# Fitting a helical minibinder to a clostridial protein

A phenylalanine sits between two leucines, bordered by serines and basic side chains, on the surface of the putative Se/S carrier protein-like domain-containing protein from Clostridium. A 72-residue minibinder meets this target with its second and third helices. All structures and binding outcomes here are computed predictions, not measurements.

Target sequence: MDNSCIAIFASSSSSLHMFKILKDNYLNVELIPTPCTISAGCSRAIKFPSEYLDKIKEYIEDGKLNVKGIYEKVYTSRTFYYKKVY

Starting binder: SSPLAQRIYRELRRRLDAFQRDPSPANRARLRRAGDENLLVFARIVNGKEPASPAEQEALFQILARIFELLP

On binder helix 2, L39, L40, F42, A43 and V46 together cover target L16, F19, K23, L31 and R44, while N47 hydrogen-bonds to target K23. From helix 3, F61 and F68 lie against the target helix bearing L16. Every change below is made to the binder.

## 1. R13Q+L70A

Neither R13 in helix 1 nor L70 in helix 3 keeps contact with the target. With both changed, the binder is predicted to bind much more strongly. The new residues also stay clear, but binder L40 gains target L31, and N47 hydrogen-bonds to the backbone of target V29. The benefit may be indirect and cannot be assigned to either change alone. Both are carried forward.

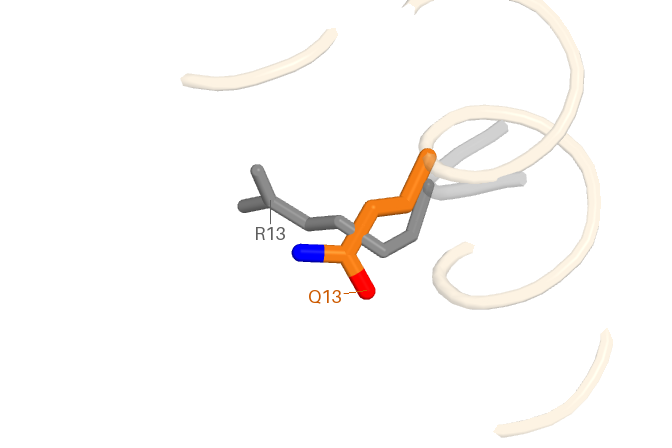
R13Q is shown with the old side chain gray and the new one orange; target residues, blue in close-ups, are too distant to appear here. Each close-up shows one of several predicted models, with close polar atoms joined by dashes; the text follows the consensus of the predictions, so the two can differ.

## 2. D36E+L39G

In helix 2 of the best design so far, D36 hydrogen-bonds to target S12 and makes a backbone hydrogen bond with target R44. L39 rests against target L16, L31 and R44. Once both changes are introduced, the predicted interaction weakens sharply, and no reliable complex emerges. Glycine probably leaves a cavity and loosens the helix, while the longer glutamate may misalign the bond to S12.

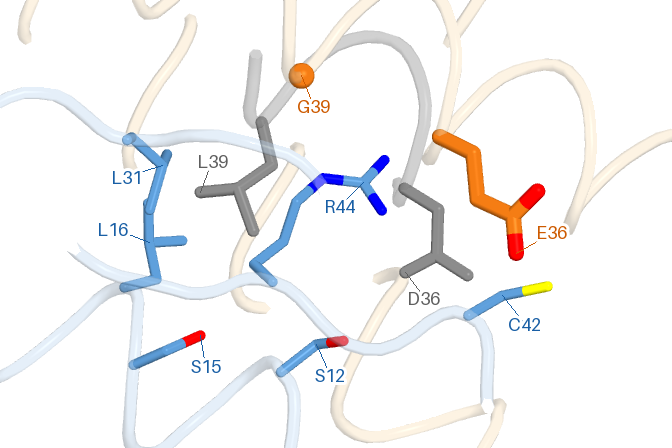
L39G and D36E are shown with target S12, S15, L16, L31, C42 and R44.

## 3. D36Q+F61D

This candidate replaces D36, the partner of target S12 and R44, and F61, which contacts target L16, H17 and K20. The pair likely disfavors complex formation to a large degree. The binder cannot be placed with confidence. Exchanging an aromatic ring for a small charged group plausibly sacrifices nonpolar packing, although D36Q may share the cost.

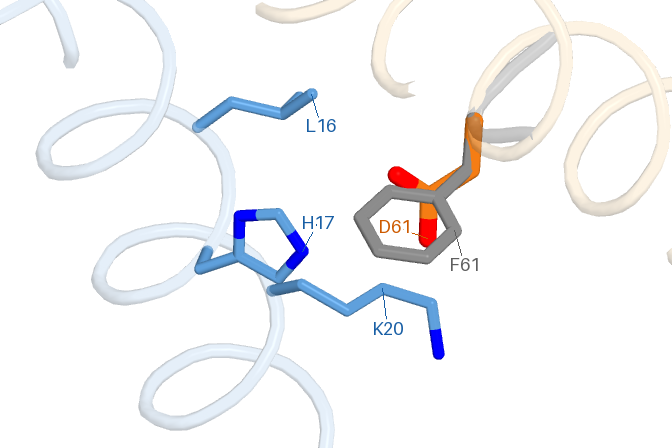
F61D is laid onto the earlier design's pose beside target L16, H17 and K20.

## 4. E58K+L64Q

On helix 3, E58 grazes target K20, and L64 grazes target L16. The computed effect of changing both is strongly negative, leaving the binding arrangement uncertain. Such light contacts explain little by themselves. Lysine may repel K20, and glutamine may disturb hydrophobic packing within the binder.

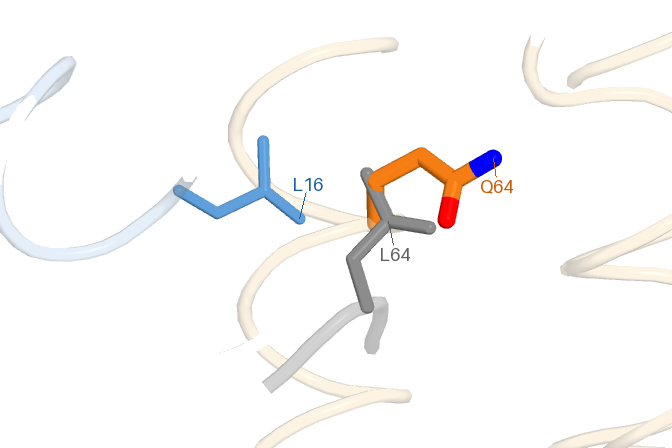
L64Q is shown with target L16.

## 5. D36N+A43F

Here D36, bonded to target S12 and R44, loses its charge, and A43, which lies against target F19 and L31, gains a ring. The predicted outcome is a steep decline, with no dependable model of the complex. Phenylalanine probably cannot fit where a methyl group sat, but its effect is not separated from that of D36N.

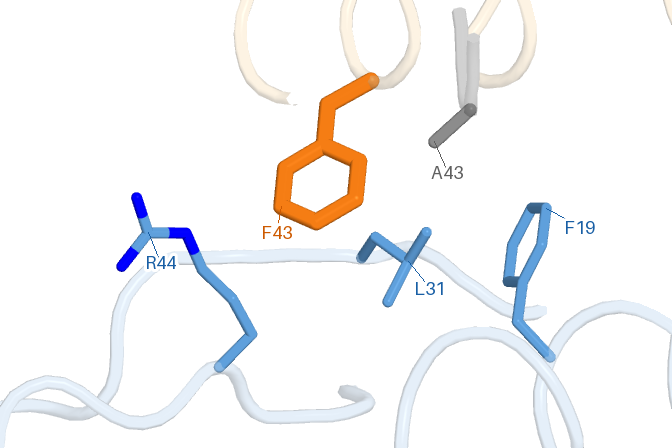
A43F is shown with target F19, L31 and R44.

## 6. L40Y

L40 reaches from helix 2 to the target's strand residues L31, I32, P33 and R44. In short, tyrosine here likely means worse binding. Y40 retains only I32 and P33, and binder D36 loses its hydrogen bond to target S12. The larger ring may shift how the helix sits.

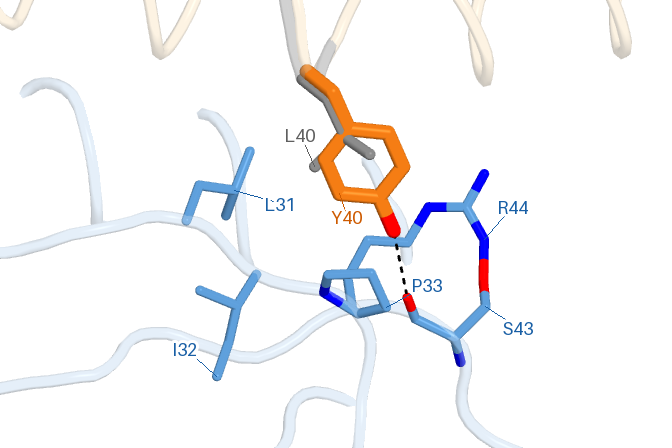
L40Y is shown with target L31, I32, P33, S43 and R44.

## 7. F42M+F61M

F42 covers target L16 and F19, while F61 covers target L16, H17 and K20. If both become methionine, the binder is expected to bind far less strongly. No trustworthy placement results. Methionine is still hydrophobic, so the shape and rigidity of a ring seem to matter at one or both positions.

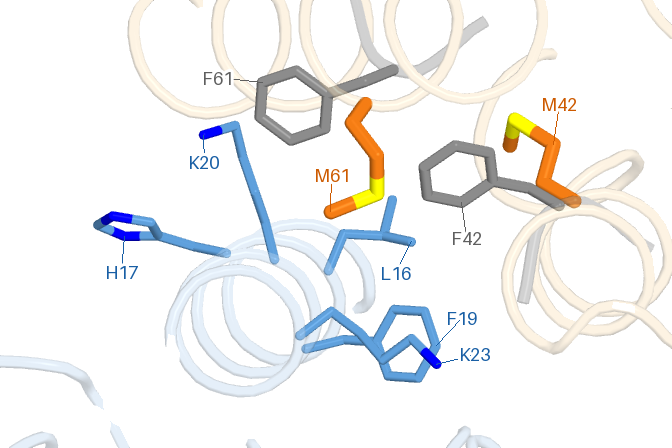
F61M and F42M are shown with target L16, H17, F19, K20 and K23.

## 8. I45M+E69A

I45 in helix 2 and E69 in helix 3 have no lasting target partners. Once they are replaced, the modelled interaction strengthens. M45 and A69 also lack steady contacts, so the interface offers no direct explanation; both residues suit helices and might stabilize the fold. This candidate becomes the best design so far.

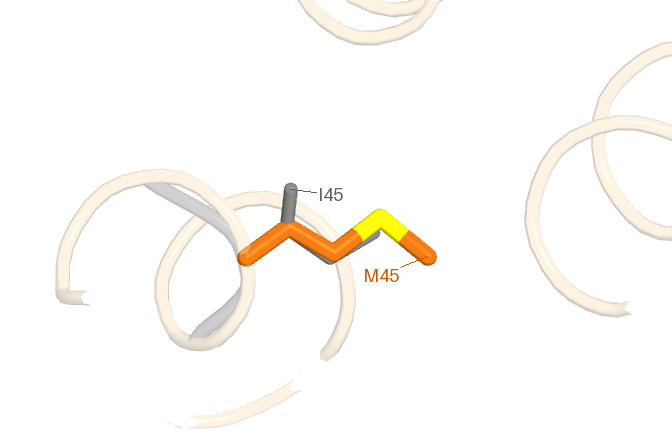
I45M is shown with no target residue near enough to draw.

## 9. L40Y+F61Y

Tyrosine replaces both L40, on target L31, I32, P33 and R44, and F61, on target L16, H17 and K20. The combination likely disfavors complex formation. Y40 keeps its neighbors this time and adds a hydrogen bond to R44, but binder D36 loses its backbone bond with that residue, and Y61 loses H17. A new hydrogen bond apparently need not repay the disturbance around it.

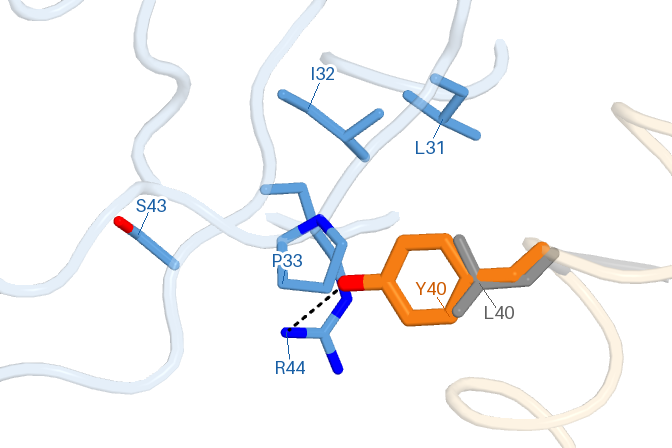
L40Y is shown among target L31, I32, P33, S43 and R44.

## 10. E37M

E37 on helix 2 only brushes target R44. The predicted effect of methionine is essentially neutral, and the change is not kept. M37 makes similarly faint contact, suggesting that the glutamate's charge contributes little despite the nearby arginine.

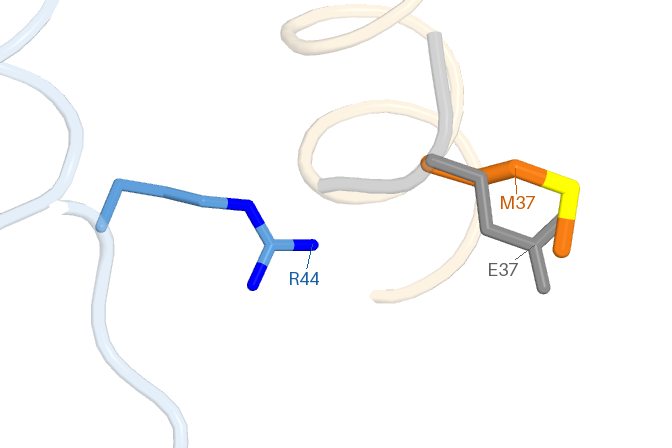
E37M is shown with target R44.

## 11. N47W

Tryptophan replaces N47, which hydrogen-bonds from helix 2 to target K23 and the backbone of target V29. The computed outcome is a large decline, and the binder has no well-defined position on the target. A bulky indole probably cannot reproduce the bonding of a compact amide, which both donates and accepts hydrogen bonds.

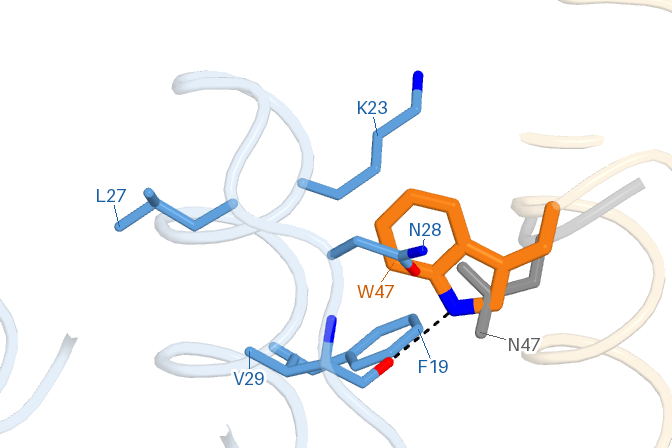
N47W is shown with target F19, K23, L27, N28 and V29.

## 12. F42Y

This change adds a hydroxyl to the helix 2 ring lying on target L16 and F19. The prediction is better binding, and F42Y joins the best design so far. Y42 has the same partners, so contacts alone do not account for the gain. The hydroxyl may give the ring a more favorable solvent-facing edge while preserving its packing.

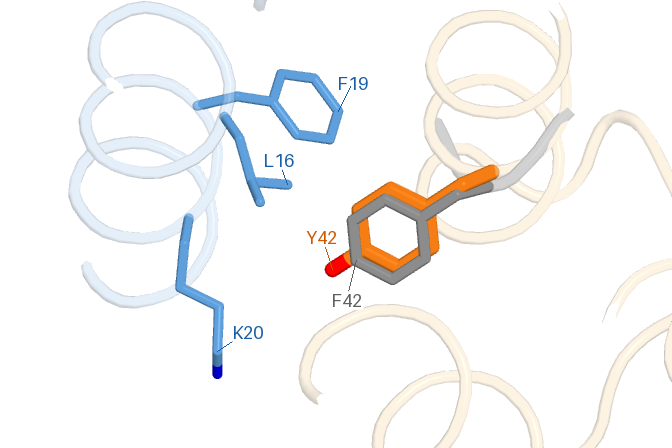
F42Y is shown with target L16, F19 and K20.

## 13. L39I+A43L

L39 contacts target L16, L31 and R44; one turn along helix 2, A43 contacts target F19 and L31. With isoleucine and leucine in their places, the binder is predicted to bind much less strongly. No convincing complex forms in the model. Altered branching at 39, extra bulk at 43, or both may prevent close approach, even though the surface stays hydrophobic.

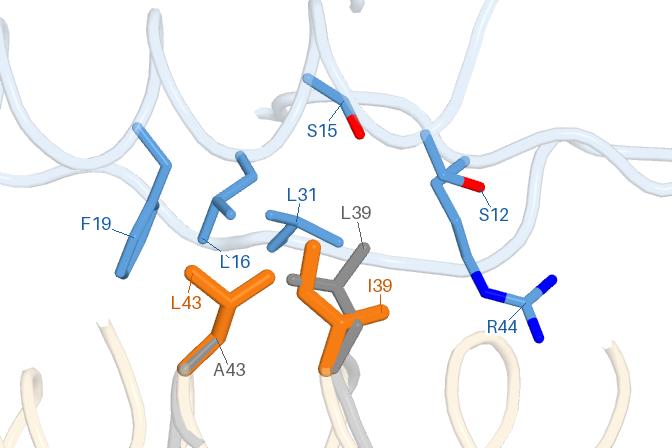
L39I and A43L are laid onto the earlier design's pose with target S12, S15, L16, F19, L31 and R44.

## 14. F68Y

F68 on helix 3 lies across target S12, S13 and L16. Once tyrosine is introduced, the predicted interaction persists largely unaltered. Y68 covers the same residues, suggesting that the ring does the work and the hydroxyl is merely tolerated. Phenylalanine is retained.

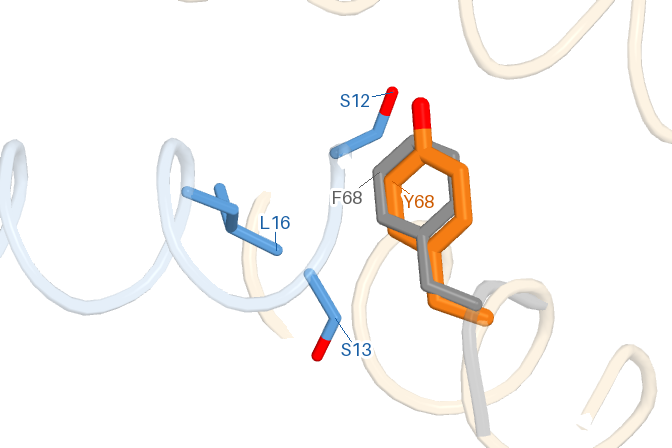
F68Y is shown with target S12, S13 and L16.

## 15. A65Y

A65 on helix 3 makes glancing contact with target L16 and H17. Tyrosine here likely disfavors complex formation strongly. Y65 only skims target S13 and L16, gaining no substantial packing. These contacts do not explain so large a loss, though the ring may crowd its binder neighbors F61 and F68.

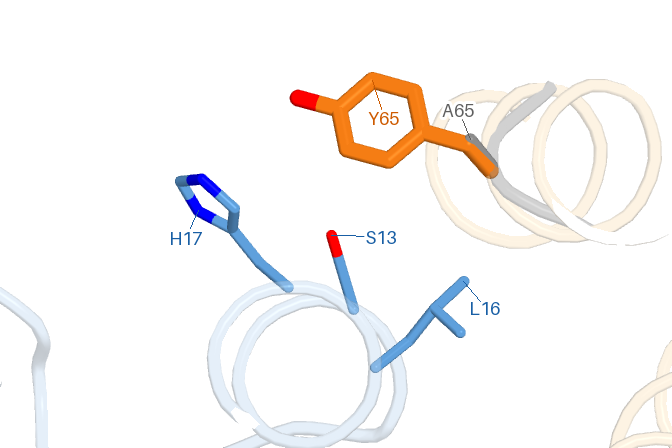
A65Y is shown with target S13, L16 and H17.

## 16. D36Q+F61I

D36 bonds to target S12 and R44, and F61 now rests on target L16 and K20. The expected effect of these replacements is strongly negative, with no reliable binding geometry. Isoleucine may lack the ring's reach. However, D36Q also appears in candidate 3 and could contribute to both losses.

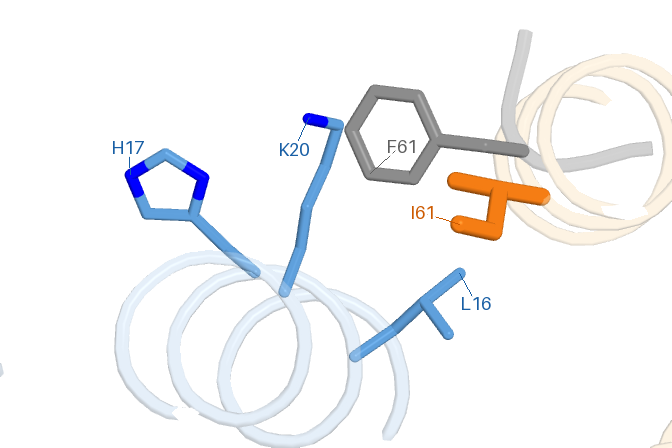
F61I is shown with target L16, H17 and K20.

## 17. R33E+L40D

Acidic residues enter helix 2 at R33, which has no steady target partner, and L40, which covers target L31, I32, P33 and R44. The predicted outcome is a decline. D40 keeps only R44, forming a salt bridge, and binder E58 pairs with target K20, but D36 loses its backbone bond with R44. The new charge pairs apparently fail to compensate for the lost packing and hydrogen bond.

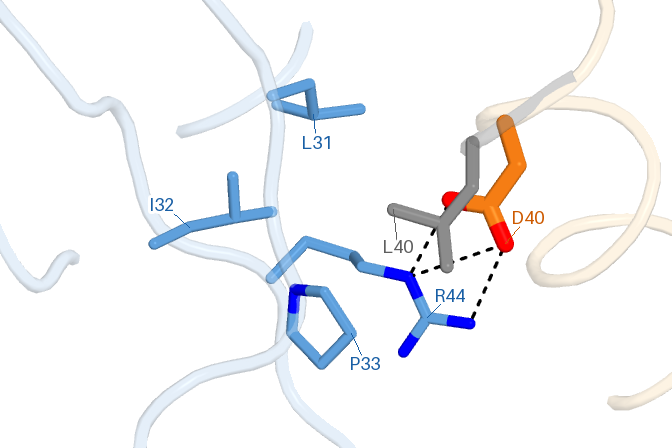
L40D is shown with target L31, I32, P33 and R44.

## 18. V46M+F68S

V46 on helix 2 meets target F19 and K23, while F68 on helix 3 spans target S12, S13 and L16. The verdict on this pair is likely worse binding. M46 keeps its partners, whereas S68 retains only S13. Binder D36 loses its bond to target S12 and L40 loses target P33, although E58 gains a salt bridge to target K20. Removing the ring may unsettle the interface, but V46M could also contribute.

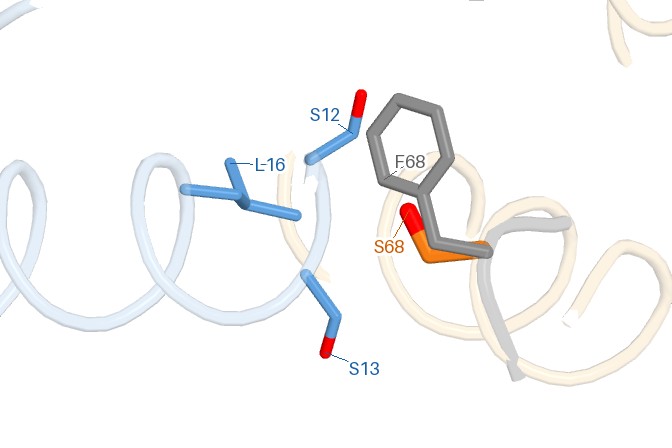
F68S is shown with target S12, S13 and L16.

## What the target wants from a binder

The best design overall is candidate 12, carrying R13Q+F42Y+I45M+E69A+L70A. It is predicted to bind far better than the start, with a confidently modelled interface.

Final binder: SSPLAQRIYRELQRRLDAFQRDPSPANRARLRRAGDENLLVYARMVNGKEPASPAEQEALFQILARIFAALP

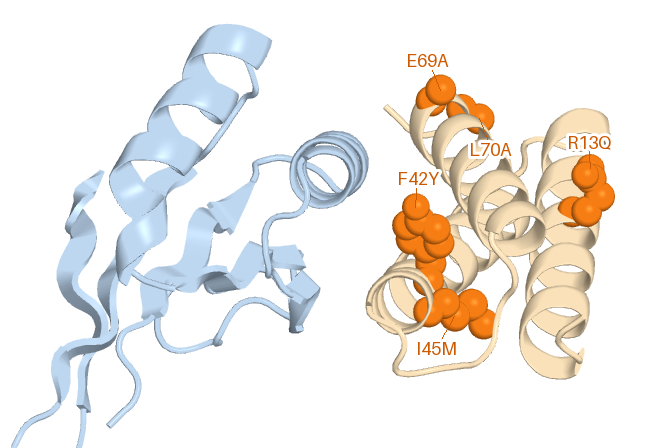
The final complex is shown with the target pale blue, the binder pale orange and side chains that differ from the start as orange spheres.

The predictions favor a closely fitted hydrophobic face over target L16, F19 and L31. Binder helix 2 supplies leucines at 39 and 40, a small alanine at 43, valine at 46 and a ring at 42, preferably tyrosine. Helix 3 adds phenylalanine at 61 and either phenylalanine or tyrosine at 68. Short polar residues flank this face: D36 bonds to target S12 and R44, and N47 to target K23 and V29. Away from the interface, the pairs Q13 with A70 and M45 with A69 are favored.

The predictions argue against large aromatic residues at binder positions 40, 47 and 65, and against trading nonpolar packing for salt bridges. They also favor leaving D36, L39, A43, E58, F61 and L64 alone, although that evidence comes only from paired changes.